# Recognition of a helical surface on a bAvd-like domain by a minibinder

The target was a bAvd-like domain-containing protein, and the sequence used may represent just one domain of it. The binding site lay on its helices, where nonpolar and aromatic side chains were interspersed with charged and polar ones.

Target sequence: METEKPKYILLEKTKSLYTMLQPHLDQFPKTAKFTLRARIENTLLDVIKALITQNYAHTDDERKKYVLEAIANAHLLRVLLQQAIIFRYIPYTHGQEIFGLTNQITAIATARYKNLAGEKNEIPPEQDICEMQAIPTQTNEIPAAKNEAISK

Starting sequence of the 65-residue binder: SDAERARDYLARAVLRALLKVVYTSKGSKEEIKAKGRAEVEKLVAKTDDPIAVEMADRLPDGFFA

A model of the two together, with the target as the first chain:
Amino acid sequence: METEKPKYILLEKTKSLYTMLQPHLDQFPKTAKFTLRARIENTLLDVIKALITQNYAHTDDERKKYVLEAIANAHLLRVLLQQAIIFRYIPYTHGQEIFGLTNQITAIATARYKNLAGEKNEIPPEQDICEMQAIPTQTNEIPAAKNEAISK
Amino acid sequence: SDAERARDYLARAVLRALLKVVYTSKGSKEEIKAKGRAEVEKLVAKTDDPIAVEMADRLPDGFFA
């Protein structure tokens, strides 16, 4: 079954979060522009950087380091976004979607870390990374989420 | 270190440029990729750190993969 290759779902979700956040960040007051807004954007860019960089790692130990970096930044991002909600820079009604996506990113990255750290390579070794079913234990099912790689 | 901070800054600038091109541009997937690479080349031209150049070259490949 080679009709569709798994896409880099984790990266695609992270790029989607960036796009989702842009109109909200544009609404931040000027007093937050170089502080909270900049930190949110830079933290998210650091997640994207780590996710891309892990694909160029030469060993699983090096790859684990970059995945841990992505996880740490995703957790920091969540804290910064909570602060933005508290300050009312982001409407509470949008928080569920934003935190839902942030939590998905963290969960997928954590599952990838666990596969690299303790289990045999159930994930394809190339640049095709499936995000679904990474948590189920011994079934060799590959997540079948089909996504277009291009965002507008 | 100062070198690591500069590389982080460049990486963020590269990724910001790529995201901006995707968010604001019209055209085919190949046209958007080409625009993104052109913007990255401009950013990379400002540094002669070979580690930063290698990083900046692989970021677009991974971003559009």

All structures and binding effects described here were computed rather than measured, and they may be mistaken.

In the starting model, the binder's first helix laid Ala11, Leu15, Leu19 and Tyr23 along the target, covering Lys15, Tyr18, Thr19, Leu45, Ile48 and Lys49. The binder's Asp8, Arg12 and Arg16 formed salt bridges with the target's Lys49, Asp46 and Glu41, respectively. From the third helix, Arg58, Leu59, Gly62 and Phe63 reached the target's Lys15, Ile52 and Tyr56.

Every mutation was made in the binder. Each variant was built from, and compared with, the best design up to that point, called the parent sequence.

## The third helix against the target's Ile52 and Tyr56

The first variant, Arg58 to Trp, was expected to leave affinity essentially unchanged. Arginine had rested against the target's Tyr56 and made a backbone hydrogen bond to it. Tryptophan kept both interactions and also reached Ile52 and Thr53, while the binder's Ala65 met the target's Tyr8. The broader contact brought no evident advantage, and Arg58 stayed.

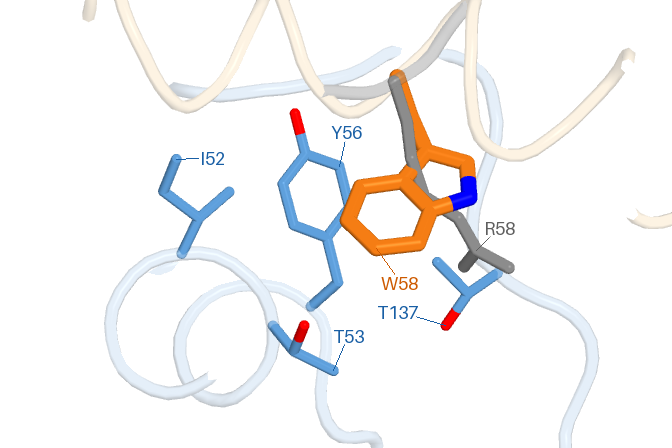
Arg58 to Trp near the target's Ile52, Thr53 and Tyr56, with the old binder laid onto the new pose, the old side chain in gray, the new one in orange and target residues in blue. Each close-up shows one of several predicted models, with close polar atoms joined by dashes; the discussion ignores those that don't recur across predictions.

Changing Leu59 to Thr was expected to reduce affinity. Leucine had packed against the target's Ile52, which threonine only grazed. A shorter, partly polar side chain probably covered this hydrocarbon surface less well, and leucine was retained.

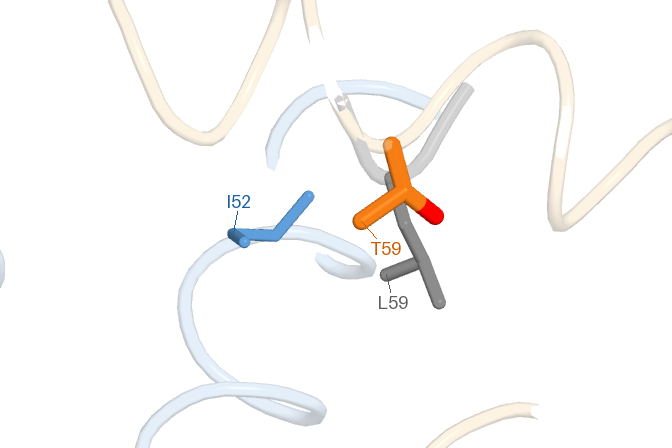
Leu59 to Thr beside the target's Ile52.

For Phe63 to Trp, the prediction was a large reduction in affinity. Both residues lay against the target's Lys15 and made a backbone hydrogen bond to it, but tryptophan contacted Ile48 in place of Ile52. The binder also lost the hydrogen bond from Gly62 to the target's Tyr56 and the contact of Leu19 with the target's Lys15. The larger double ring may have disturbed the seating of the surrounding residues, and the parent sequence stood.

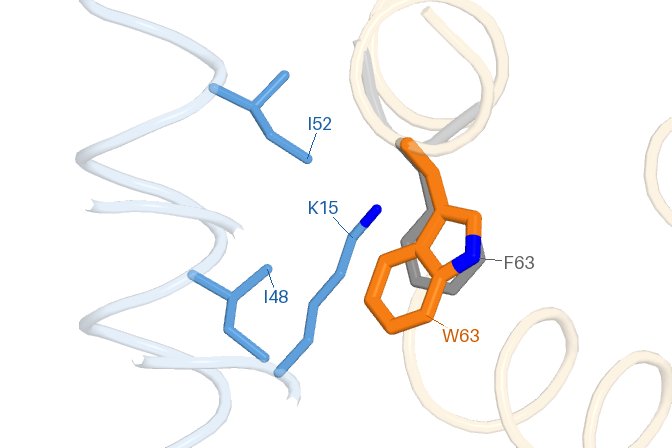
Phe63 to Trp with the target's Lys15, Ile48 and Ile52, the old binder laid onto the new pose.

## The first helix near the target's lysines

Leu19 to Gln was expected to reduce affinity sharply. Leucine had lain against the target's Lys15 and Tyr18, whose hydrocarbon stem and aromatic ring can both serve as nonpolar partners. The variant gave no reliable binding pose, so its contacts could not be read. Burying a polar amide there was plausibly unfavorable, and the mutation was dropped.

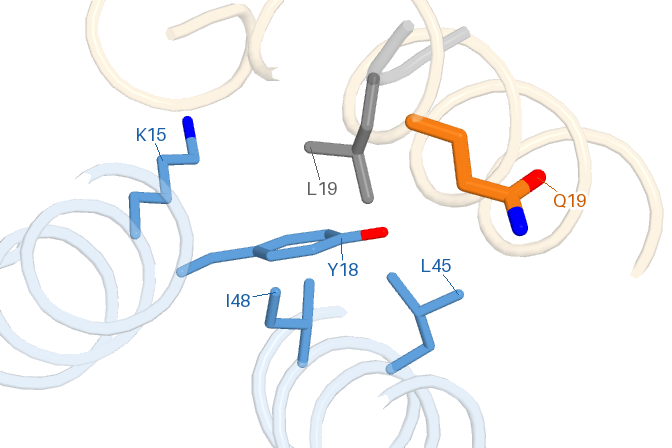
Leu19 to Gln among the target's Lys15, Tyr18, Leu45 and Ile48.

With Asp8 to Asn, expected affinity remained about the same. The salt bridge to the target's Lys49 became a hydrogen bond, and the binder's Leu19 lost contact with the target's Lys15. The negative charge thus seemed dispensable, as it often is when an ion pair competes with water. Without a gain, the parent sequence kept its aspartate.

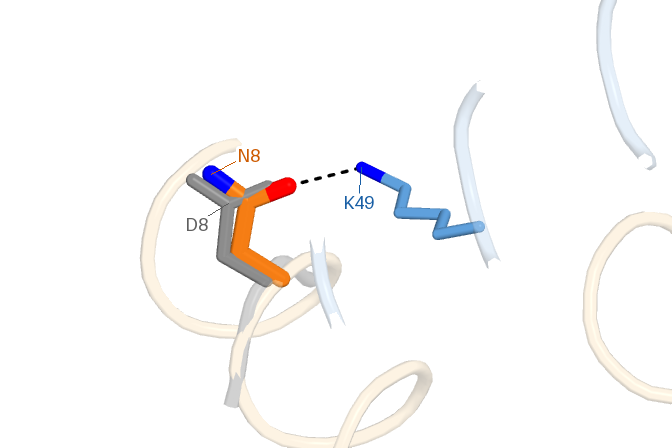
Asp8 to Asn beside the target's Lys49.

## Position 60 in the third helix

Pro60 to Leu was expected to enhance affinity. Neither residue made a lasting contact with the target, but the neighboring Leu59 now packed against the target's Lys49 as well as Ile52. The effect was presumably indirect. Proline restricts the backbone and lacks the amide hydrogen used in helical hydrogen bonding, so replacing it may have let the third helix settle more favorably. This variant became the parent sequence.

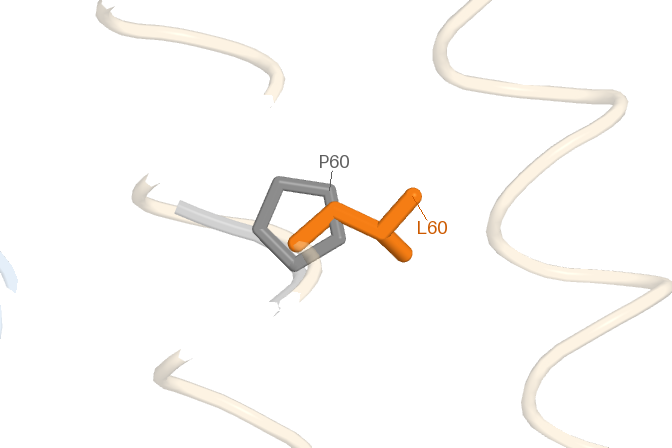
Pro60 to Leu, with no target residue near enough to be drawn.

## Side chains facing the target's Asn42 to Tyr56

A large drop in expected affinity followed the mutation of Arg12 to Thr. Arginine had packed against the target's Asn42 and Leu45 and formed a salt bridge with Asp46. Threonine scarcely reached any of them, and the binder's Leu19 again lost the target's Lys15. Arginine, which was kept, apparently suited this spot by combining a long stem for packing with a positive tip for the carboxylate.

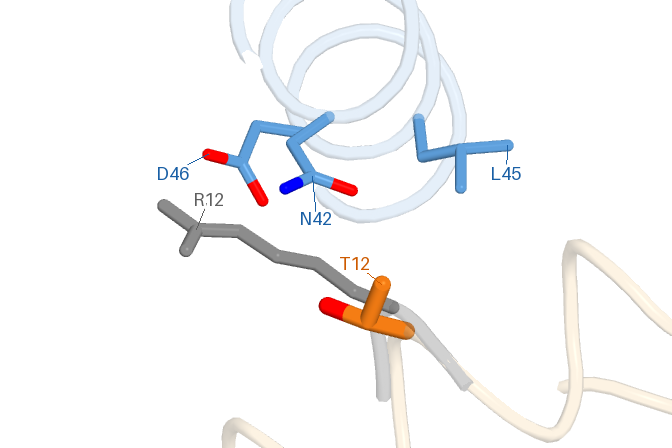
Arg12 to Thr facing the target's Asn42, Leu45 and Asp46.

Arg58 to Ile and Leu59 to Val, made together, were expected to reduce affinity. Ile58 still touched the target's Tyr56 but lacked the backbone hydrogen bond. Val59 lost the target's Lys49 and only brushed Ile52, although the binder's Ala65 gained contact with the target's Tyr8. The short reach of valine recalled that of threonine, but the loss could not be assigned to either mutation alone. Neither was carried forward.

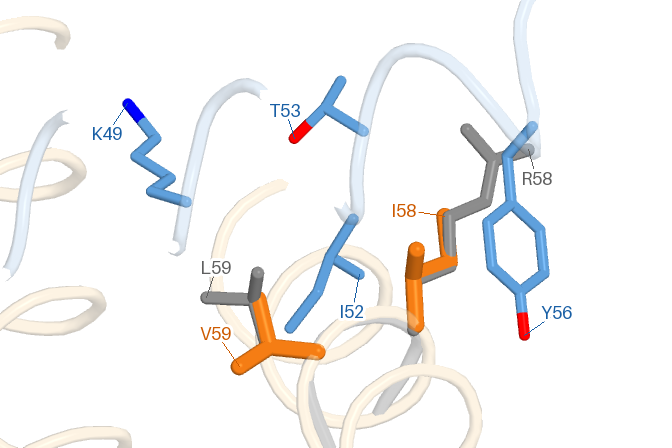
Arg58 to Ile and Leu59 to Val with the target's Lys49, Ile52, Thr53 and Tyr56.

## The central patch and its rim

Leu19 to Asp was expected to reduce affinity greatly. In this parent sequence, leucine touched the target's Lys15, Tyr18 and Ile48, whereas the aspartate variant could not be placed with confidence. The nearby lysine evidently did not make the site hospitable to an acid, probably because a carboxylate is costly to strip of water. Leucine remained.

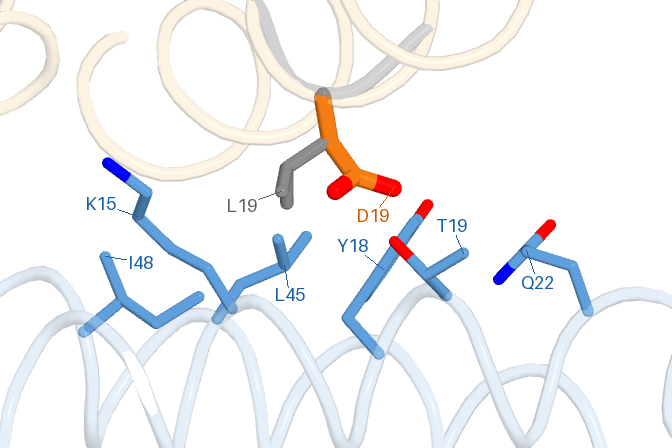
Leu19 to Asp near the target's Lys15, Tyr18, Leu45 and Ile48, with the variant laid onto the earlier design's pose.

Replacing Gly62 with Ile also brought a steep reduction in predicted affinity. Glycine had by now only skimmed the target's Leu11, Ile52 and Tyr56. Isoleucine packed against Tyr8, Ile52 and Asn55, and the binder's Ala65 reached Tyr8 too. However, the binder's Leu15 lost the target's Leu45, Leu59 lost Lys49, and Arg58 lost its backbone hydrogen bond to Tyr56. The added side chain seemed to gain local contacts by displacing others, and it was discarded.

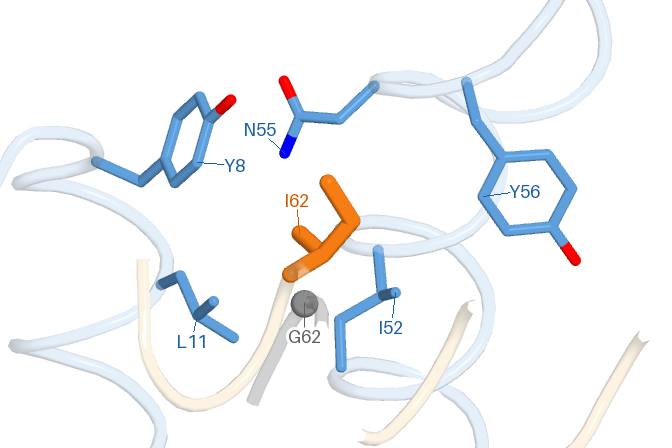
Gly62 to Ile among the target's Tyr8, Leu11, Ile52, Asn55 and Tyr56.

Affinity was expected to fall markedly with Leu15 to Phe. Leucine had fitted against the target's Leu45, Ile48 and Lys49, and no dependable pose emerged with phenylalanine. Both are hydrophobic, so the likelier difficulty was the size and shape of the rigid ring. The parent sequence was unchanged.

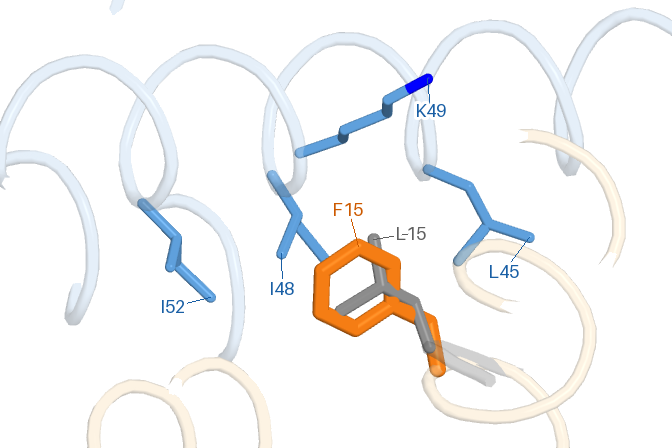
Leu15 to Phe with the target's Leu45, Ile48, Lys49 and Ile52.

The pairing of Ala11 to Val with Leu15 to Ile was expected to reduce affinity by a wide margin. Both positions kept their partners on the target: Lys49 for position 11, and Leu45, Ile48 and Lys49 for position 15. Elsewhere, the binder's Leu59 lost the target's Lys49 and Ala65 gained Tyr8. These small shifts did not explain so large an effect. Two residues branched next to the backbone may have strained the helix, but their contributions were not separated, and both were dropped.

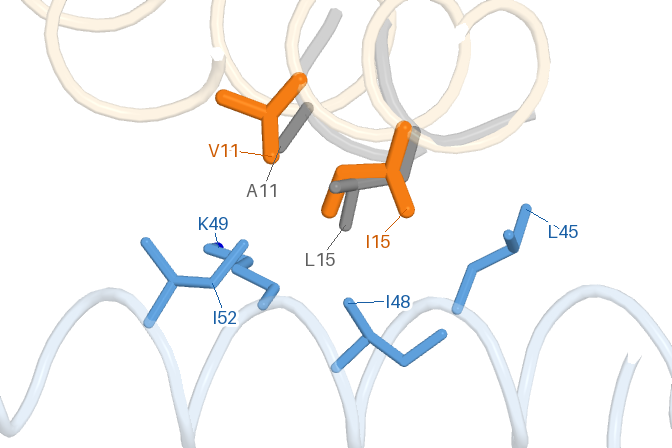
Ala11 to Val and Leu15 to Ile facing the target's Leu45, Ile48, Lys49 and Ile52.

Gly62 to Tyr lowered the expected affinity, though less severely than isoleucine had. Where glycine had made only glancing contacts, the ring packed against the target's Tyr8, Ile52, Asn55 and Tyr56, and the binder's Ala65 again met Tyr8. Once more, Arg58 lost its backbone hydrogen bond to the target's Tyr56 and Leu59 lost Lys49. Both substitutions suggested that bulk here interfered with the close approach of the third helix, and glycine stayed.

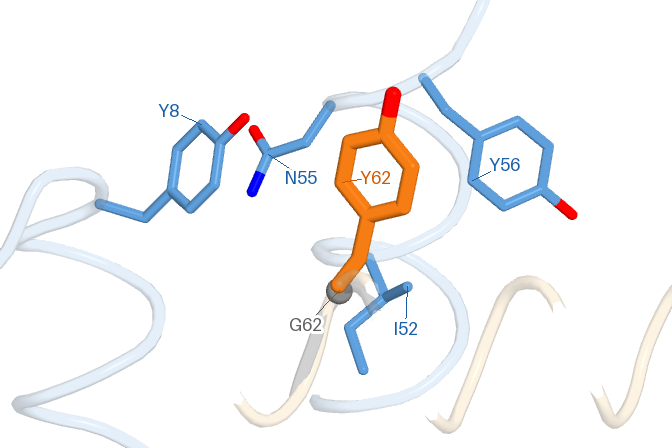
Gly62 to Tyr with the target's Tyr8, Ile52, Asn55 and Tyr56.

## The surface between the target's Lys15 and Lys49

Together, Asp8 to Gly and Leu19 to Phe were expected to enhance affinity. Gly8 gave up the salt bridge to the target's Lys49 and made no steady contact. Phe19 kept the target's Lys15, Tyr18 and Ile48 and added Leu45, while the binder's Phe63 lost the target's Ile52. Fuller coverage of the nonpolar patch by the ring was a plausible explanation, although neither mutation was tested alone. Both entered the new parent sequence.

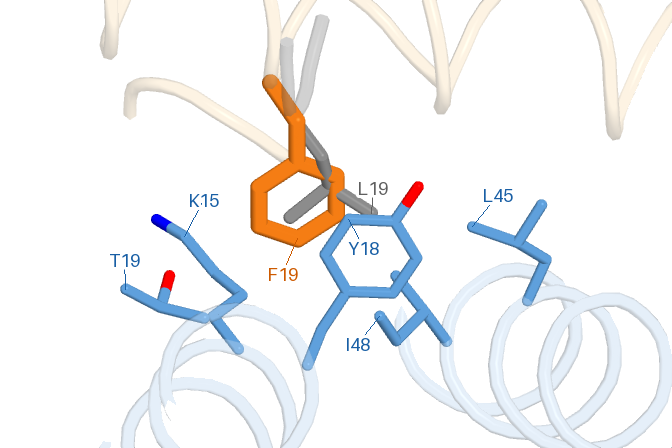
Leu19 to Phe among the target's Lys15, Tyr18, Thr19, Leu45 and Ile48.

The next variant, Phe19 to Arg, was expected to reduce affinity drastically. The ring had bridged the target's Lys15, Tyr18, Leu45 and Ile48, but arginine yielded no trustworthy pose. With amide, acidic and basic side chains all faring poorly here, the common problem appeared to be polarity in a nonpolar setting. Phenylalanine was retained.

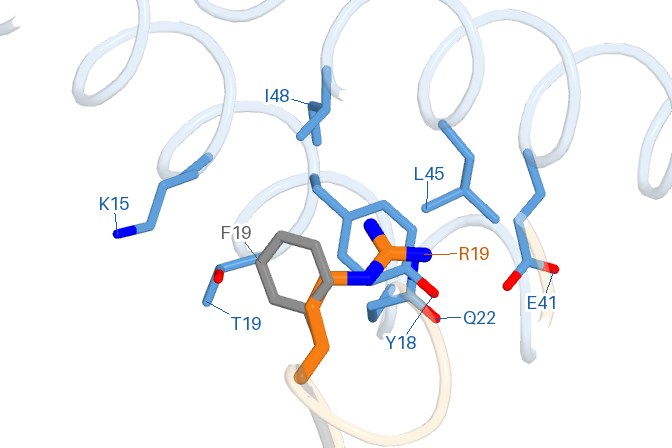
Phe19 to Arg near the target's Lys15, Tyr18, Leu45 and Ile48, with the variant laid onto the earlier design's pose.

Combining Leu59 to Met with Phe63 to Tyr made little difference to expected affinity. Methionine, like leucine, reached the target's Lys49 and Ile52. Tyrosine preserved the packing and backbone hydrogen bond to the target's Lys15, although the binder's Arg58 lost its backbone hydrogen bond to the target's Tyr56. A long nonpolar chain and a single aromatic ring seemed adequate, at least in combination, but the pair was not adopted.

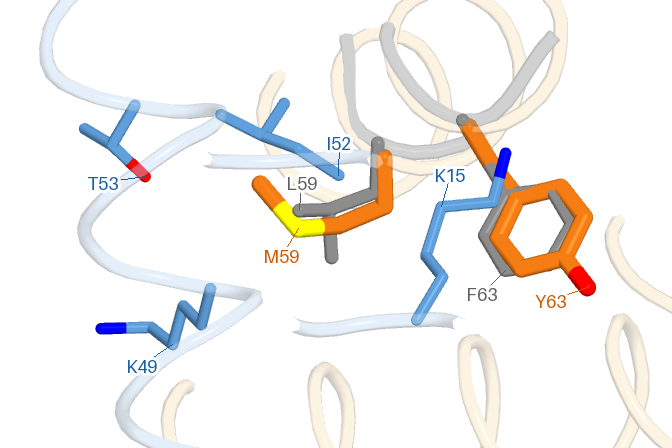
Leu59 to Met and Phe63 to Tyr with the target's Lys15, Lys49, Ile52 and Thr53.

Leu15 to Val was likewise expected to leave affinity near that of the parent sequence. Valine held the target's Leu45 and Ile48 but lost Lys49, and the binder's Phe19 lost the target's Leu45. A smaller aliphatic residue was therefore tolerated in this background, which argued against branching at position 15 as the sole cause of the earlier result with Val11 and Ile15. Leucine was kept.

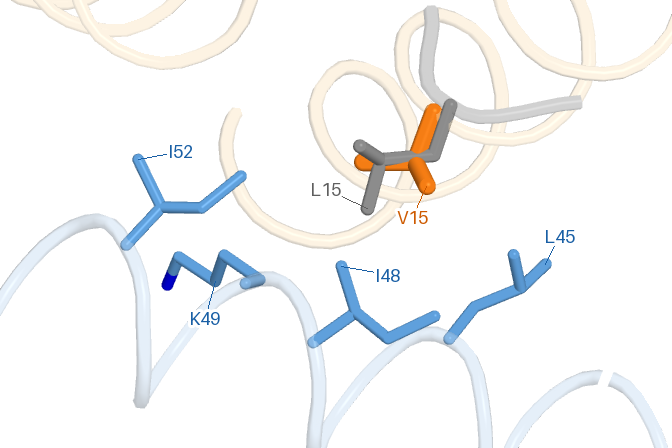
Leu15 to Val with the target's Leu45, Ile48, Lys49 and Ile52.

## The complete interface

The best design carried Asp8 to Gly, Leu19 to Phe and Pro60 to Leu. Its interface was modelled with confidence, and its predicted affinity was far greater than that of the starting design.

Final binder sequence: SDAERARGYLARAVLRALFKVVYTSKGSKEEIKAKGRAEVEKLVAKTDDPIAVEMADRLLDGFFA

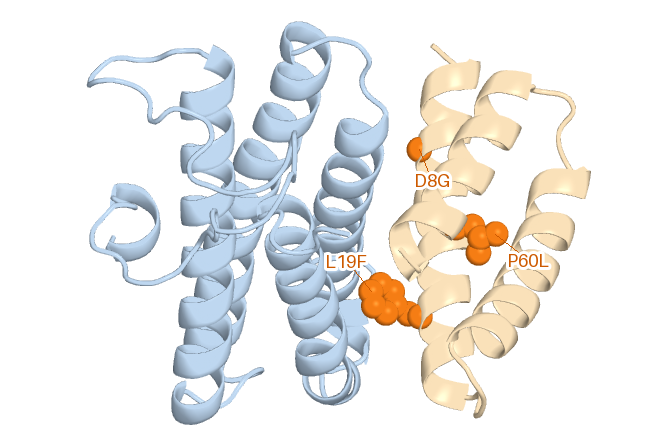
The whole final complex, with the target in pale blue, the binder in pale orange and side chains that differ from the start as orange spheres.

The predictions favored a hydrophobic center: phenylalanine or leucine at binder position 19, against the target's Lys15, Tyr18 and Ile48, and leucine or valine at position 15, against Leu45 and Ile48. Beside it, they favored the length and charge of Arg12 opposite the target's Asp46, whereas the charge at binder position 8 appeared optional. The binder's Arg16 and Tyr23 also contacted the target but were never varied.

In the third helix, the predictions favored a long nonpolar side chain at position 59 against the target's Lys49 and Ile52, leucine over proline at 60, glycine at 62, and a single aromatic ring at 63 against the target's Lys15. Position 58 accepted arginine or tryptophan against the target's Tyr56. The changes to avoid, by the same predictions, were polar or charged residues at 19, phenylalanine at 15, Val11 combined with Ile15, short side chains at 12 or 59, bulk at 62 and tryptophan at 63.